User: The target is a Sel1 repeat family protein from Thiothrix: MSKFPLLAFLVVFSVSANESPPTSPVPTPTNEIILDLQSEDPYVQNNLGWKYESGNGVPRNDSEAVKWFRKSAEQGNPYGQFNLGWMYENGRGIPHDLTQARQWYQRAATQGLGYAQEAMLRLGQQ
The starting design is a 63-residue minibinder: MTEEERERIDRIQAREVRRFLANLPKLTPEERKSQFYNLAGFMVRDGRPAPPTFEEAKRAVFE

This is the structural model for those sequences.
């Protein structure tokens, strides 16, 4: 008998790709956004950046995404640091700047975030 | 992306998922939700299928 906790986690992710339509009206996204805007939690701030980057509950806005990723990054959230670096690398919502991208990725990589360590390797090959 | 880079990214993702699962007991319900979506965003950028909502993942893990 084998245990596949990781496989079970991945299956759960796969099932969400086929989610049924909502069965009830969705609460106004504005109320959730207003609460997120008031948060000082760096993980909430990073998620708000994701919402602006993807247009989830708000019109898509890369400049707002950068603003929220930066707030998260400055509080030491490695996910926020990575995302800010990614926005610099791709010139999304902020002028393209590989020097800034490397600096933010380095901070996240120093905290052990594997995604940032991989980004540093990729950029070091240029 | 080369196949070798893809395999390395997949291993990084698996490691990050295991770390998140190991940390769950230390987190409040609100922290579990916010940190779940911080990790899930990377999976979307890697071209993977959209992750479940937090409520769906919670049902599968904590049921």
């Amino acid at each position: 008998m084998s245990k596949f906790p990781l496989l079970a986690f991945l299956v759960v992710f796969s099932v969400s790709a086929n989610e049924s339509p909502p069965t009830s009206p969705v609460p106004t996204p504005t109320n959730e956004i207003i609460l997120d805007l008031q948060s000082e939690d760096p993980y909430v701030q990073n998620n708000l950046g994701w919402k602006y980057e993807s247009g989830n509950g708000v019109p898509r806005n890369d400049s707002e995404a950068v603003k929220w990723f930066r707030k998260s990054a400055e509080q030491g959230n490695p996910y926020g640091q990575f995302n800010l670096g990614w926005m610099y690398e791709n010139g999304r919502g902020i002028p393209h700047d590989l020097t800034q991208a490397r600096q933010w990725y380095q901070r996240a990589a120093t905290q052990g975030l594997g995604y940032a360590q991989e980004a540093m390797l990729r950029l070091g090959q240029q | 992306m080369t196949e070798e880079e893809r395999e390395r990214i997949d291993r990084i993702q698996a490691r990050e998922v295991r770390r998140f699962l190991a940390n769950l007991p230390k987190l409040t319900p609100e922290e579990r939700k916010s940190q779940f979506y911080n990790l899930a965003g990377f999976m979307v950028r890697d071209g993977r299928p959209a992750p479940p909502t937090f409520e769906e993942a919670k049902r599968a893990v904590f049921e």
Where does it sit?

Advisor: Binder helix 1 lies against target F9 and G112 to E118. Helix 2 meets target Y43, N47 and an aromatic patch including W50, Y79 and F82. All structures and binding effects here are computational predictions, not measurements.

User: Binder E16 hydrogen-bonds to the backbone of target G114 and rests on Y115. Assess whether E16N damages binding.

Advisor: It does; predicted binding suffers badly, and no reliable pose emerges. Asparagine is probably too short to reach that backbone.

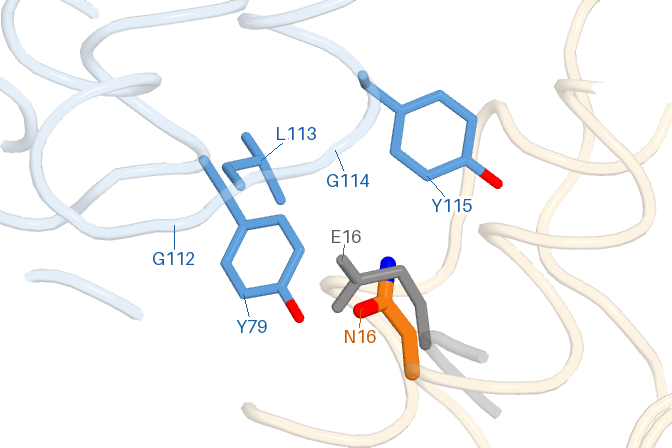
E16N on the parent's pose near target G114 and Y115, with the old side chain gray, the new orange and target residues blue. Here and below, any dashes link polar atoms that lie close in one sampled model; some don't hold up in repeat predictions, and the text doesn't count them.

User: Suppose someone swaps in V17I+N38E+F42L+A60L. V17 touches target F9, N38 hydrogen-bonds to Y43, N46, N47 and N77, F42 contacts Y79, F82 and Y115, and A60 has no steady partner. An upgrade?

Advisor: No, a predicted downgrade, with no dependable pose. Disrupting N38's network is a plausible cause, though no change is isolated.

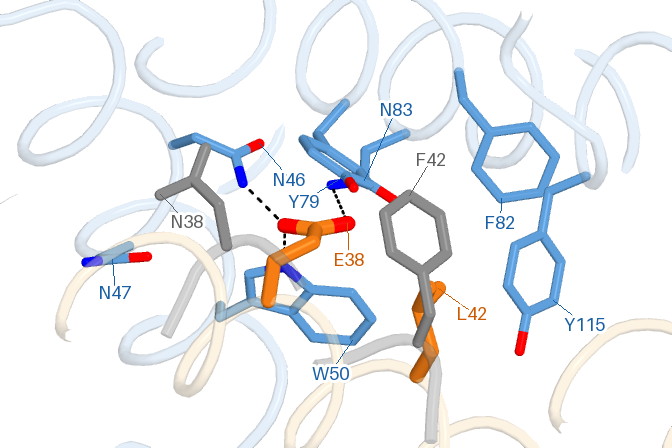
N38E+F42L near target N46, N47, Y79 and F82.

User: F36 leans on target F13. Is the F36V mutant a stronger binder than the parent sequence?

Advisor: No, it is predicted to be far weaker, with an uncertain placement. Valine likely cannot replace the ring's broad contact.

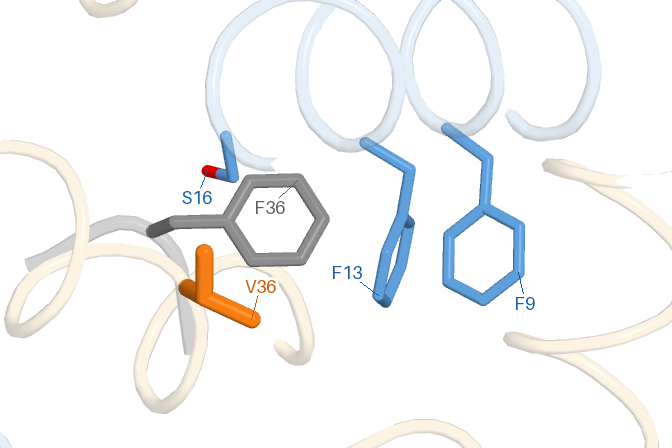
F36V near target F9 and F13.

User: Describe the affinity effect of N38L+F42V+R45F+P52K. Besides the N38 and F42 contacts, R45 pairs with target E53 and meets W50, N83 and W86, while P52 touches F13.

Advisor: Predicted affinity falls steeply, leaving no trustworthy pose. Leucine and phenylalanine lack the polar groups of N38 and R45, which may explain it.

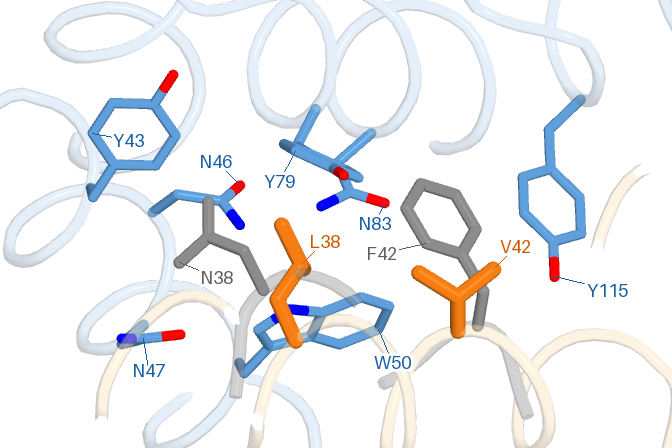
N38L+F42V on the parent's pose, near target N47 and Y79.

User: Y37 grazes target N47 and W50, G41 grazes W50, and P51 and A57 lack steady contacts. Does Y37L+G41W+P51F+A57Y damage binding?

Advisor: It doesn't; predicted binding is stable. The binder shifts and W41 meets target P25, W50 and N56, without net benefit. The parent sequence stays.

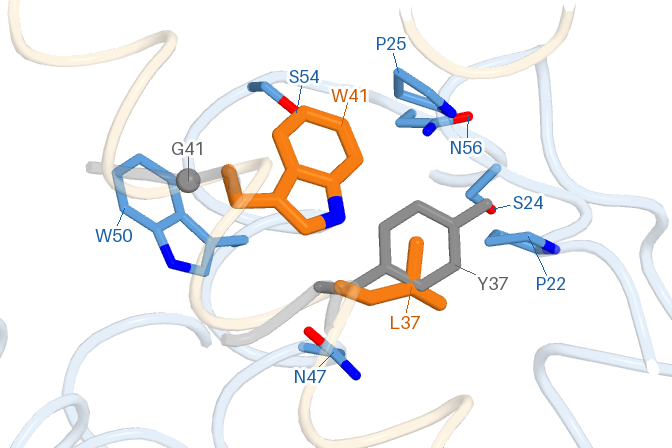
G41W+Y37L near target P25, N47, W50 and N56.

User: Q13 rests against target Y115. Would Q13Y be an upgrade?

Advisor: Yes, a predicted upgrade, and it becomes the parent sequence. Y13 still meets target Y115 in a shifted pose, perhaps offering it more surface.

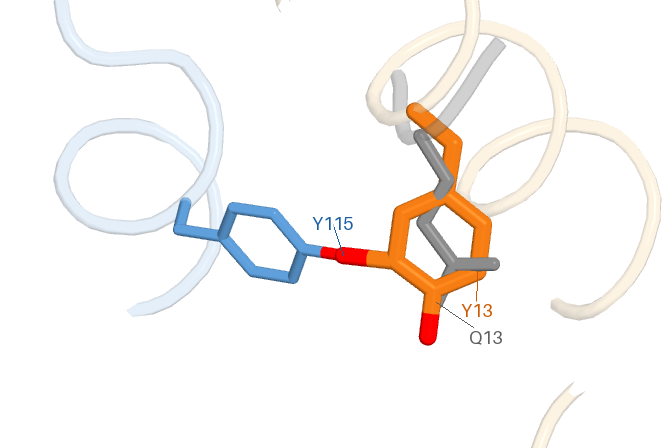
Q13Y beside target Y115.

User: Binder V44 has no regular target contact. Is the V44L mutant stronger?

Advisor: No, equivalent in the prediction. Leucine reaches target F9 as the pose moves, but that apparently adds little, and V44 stays.

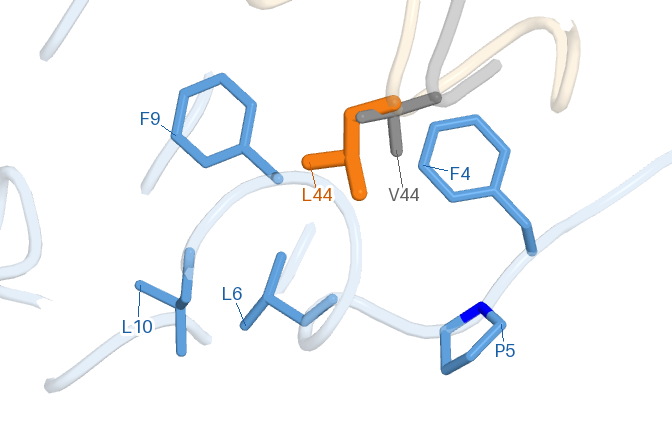
V44L near target L6 and F9.

User: L39 brushes target Y79, and F62 touches P5. What does L39W+F62L do to affinity?

Advisor: Predicted affinity drops sharply, and the pose is unresolved. Tryptophan may crowd target Y79, or losing F62's ring may matter.

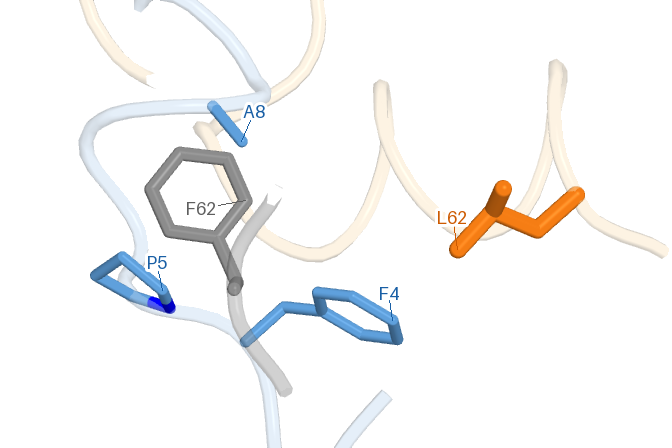
F62L on the parent's pose, near target F4, P5 and A8.

User: Y37 skims target N47, and F42 sits against Y79, F82 and Y115. Assess whether Y37E+F42A harms binding.

Advisor: It does; modelled binding suffers greatly, with no convincing pose. Two rings vanish and a charge arrives together, so the cause is unclear.

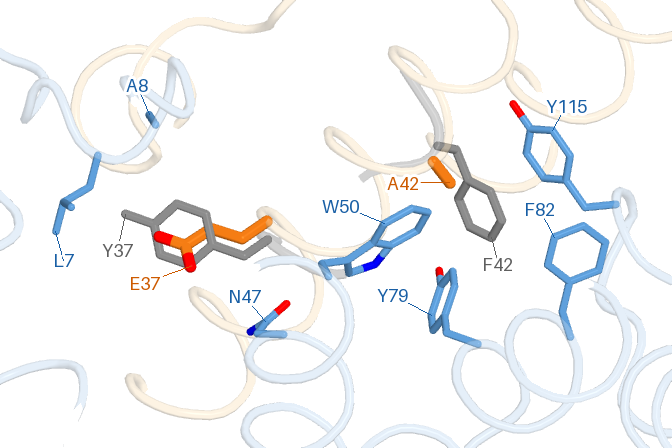
F42A+Y37E on the parent's pose, near target N47, Y79 and F82.

User: Suppose we try Y13S+S34I+F42A+A60L. Y13 touches target Y115, S34's backbone bonds to N47, F42 meets the same three rings, and A60 has no steady partner. An upgrade?

Advisor: Yes, a large predicted upgrade, and all four carry forward. S13 hydrogen-bonds to target Y115, I34 adds packing on Y43 and V44, and A42 retains all three aromatic neighbors. The binder may seat more closely, though no single change earns the credit. Evidently F42A is tolerable in this company.

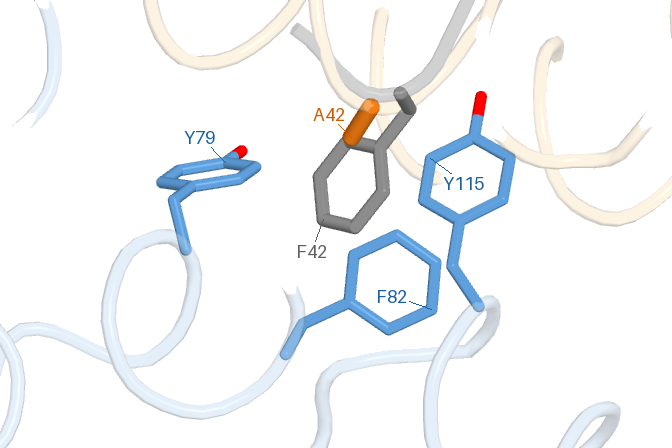
F42A near target Y79, F82 and Y115, with the old binder laid onto the new pose.

User: F36 now contacts target V12 and F13, while binder V44 has no steady contact. Is F36Y+V44S stronger?

Advisor: Yes, predicted stronger, making it the parent sequence. Y36 meets target F9 and F13, S44 grazes W50, and binder V17 gains F9 and L10. Keeping a ring at 36 probably suits this hydrophobic helix, though either change could be responsible.

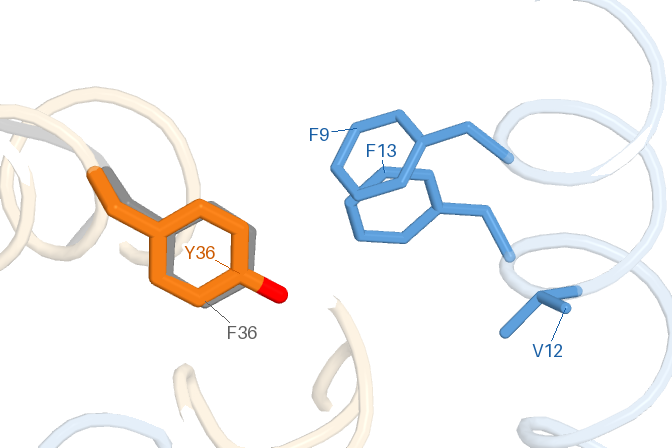
F36Y near target F9, V12 and F13.

User: I12 lies against target G114, Y115 and E118. How does I12V affect affinity?

Advisor: Predicted affinity holds steady. Valine keeps all three contacts, so the extra methyl seems dispensable. The parent sequence keeps I12.

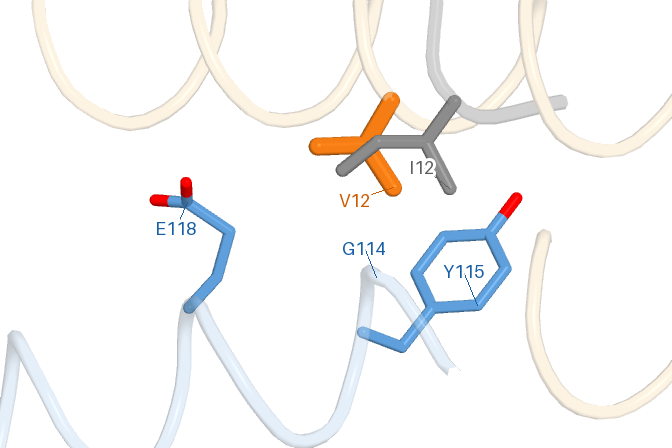
I12V beside target G114, Y115 and E118.

User: E16 bonds to target G114's backbone, and L39 rests on Y79. Does E16L+L39V damage binding?

Advisor: It does; computed binding suffers severely, with no settled pose. Leucine cannot make that hydrogen bond, which fits the E16N result, though L39V may contribute.

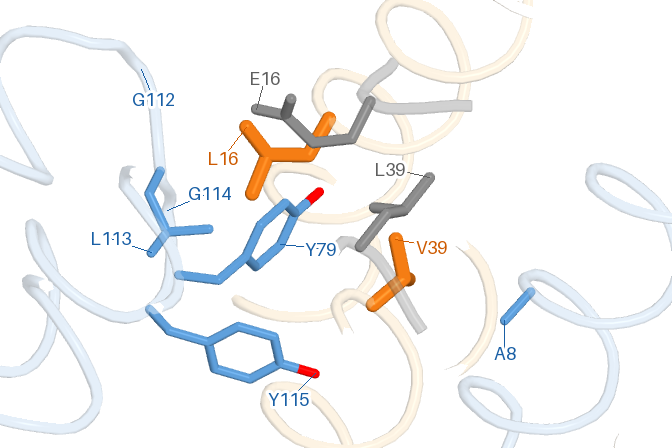
E16L+L39V near target Y79, G114 and Y115.

User: E5 sits near the like-charged target E118, I12 touches G114, Y115 and E118, I34 meets Y43 and V44, and N38 holds its polar network. Would E5Q+I12M+I34L+N38S be an upgrade?

Advisor: No, a large predicted downgrade. The charge repulsion goes, but M12 loses target E118, L34 loses Y43, and S38 drops the hydrogen bonds to Y43 and N77. The thinner network is a likely contributor.

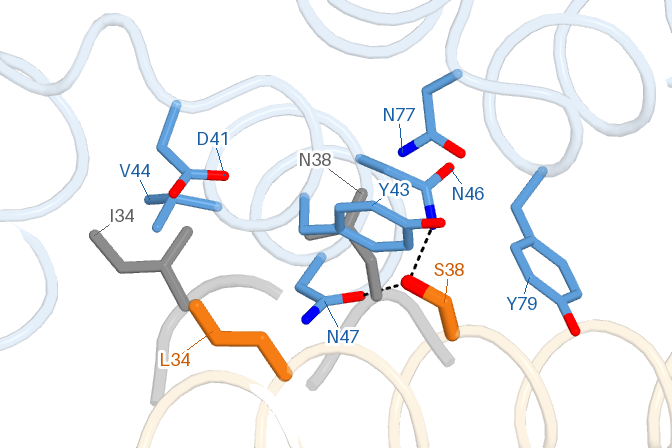
N38S+I34L near target Y43, V44, N47 and N77.

User: R19 hydrogen-bonds to target G112's backbone. Is the R19K mutant stronger?

Advisor: No, it is predicted to be equivalent. Lysine makes the same bond, suggesting either long donor serves. R19 stays.

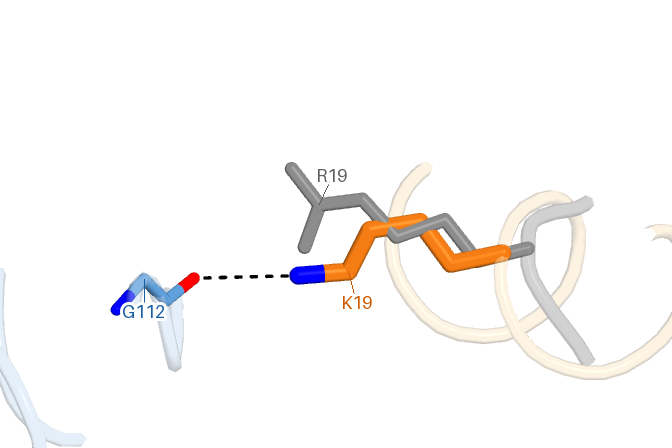
R19K beside target G112.

User: Describe the effect of I12V+K33R. I12 has its usual G114, Y115 and E118 partners on the target, and K33 has none.

Advisor: Predicted affinity holds level, so neither is kept. V12 preserves its contacts, and R33 forms a salt bridge with target E32 that seems to add little.

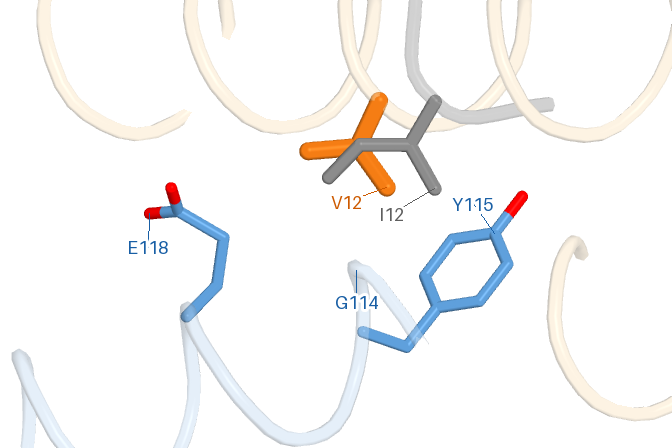
I12V against target G114, Y115 and E118.

User: A42 sits against target Y79, F82 and Y115. Assess whether A42L damages binding.

Advisor: It does; predicted binding suffers. Leucine touches the same rings, but the pose shifts and binder R45 loses target F82. Extra bulk may hold helix 2 away.

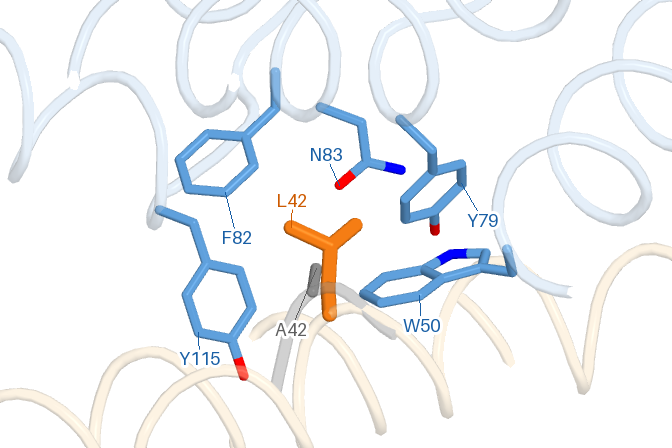
A42L among target Y79, F82 and Y115.

User: Suppose someone swaps in I12A+Q35R, where I12 meets target G114, Y115 and E118, and Q35 touches Y43. An upgrade?

Advisor: No, more of a wash in the prediction, so the parent sequence stands. A12 loses target E118, R35 keeps Y43, and binder E16 gains Y79 and L113, possibly compensating.

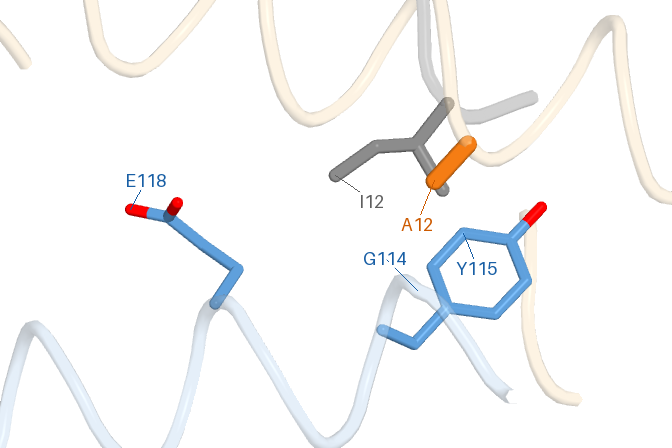
I12A near target G114, Y115 and E118.

User: S13 hydrogen-bonds to target Y115. Is the S13R mutant stronger?

Advisor: Yes, predicted stronger, and it is kept. R13 lies on target F9 and bonds to F13's backbone, while binder M43 and D46 take up Y115 in a shifted pose. Arginine's reach probably helps link helix 1 to the target's hydrophobic helix.

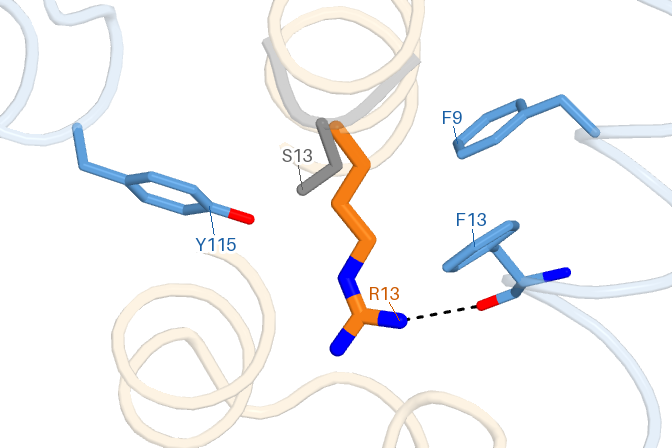
S13R near target F9, F13 and Y115.

User: Which design is best overall?

Advisor: That mutant, which differs from the start by Q13R+S34I+F36Y+F42A+V44S+A60L. Its interface is confidently modelled, and its predicted binding is far better: MTEEERERIDRIRAREVRRFLANLPKLTPEERKIQYYNLAGAMSRDGRPAPPTFEEAKRLVFE

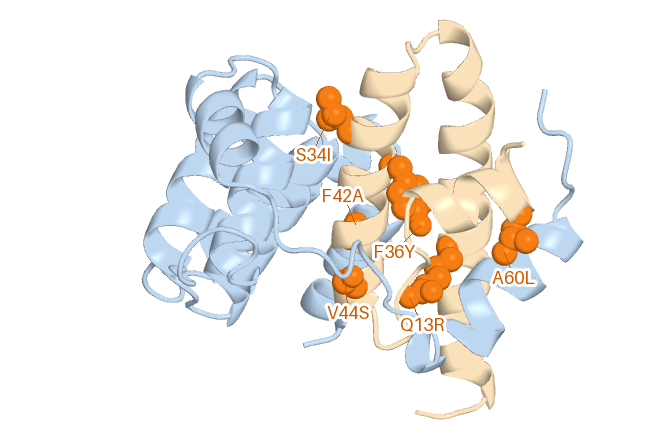
The final complex, with the target pale blue, the binder pale orange and side chains differing from the start as orange spheres.

User: What does this target want from a binder?

Advisor: The predictions favor glutamate at binder position 16 for target G114's backbone, an aromatic ring at 36 against F13, and arginine at 13 reaching F9 and F13. At 42, alanine fares better than leucine against target Y79, F82 and Y115.

On evidence from combined changes only, they also favor N38 for its hydrogen bonds around target N47, I34 against Y43 and V44, L39 against Y79, and R45 paired with E53. Position 12 accepts smaller hydrophobic residues, and 19 accepts lysine.

Avoid shortening E16, putting a small aliphatic residue at 36, enlarging A42 or disturbing N38. An added contact, as at 33, 41 or 44, need not raise predicted affinity.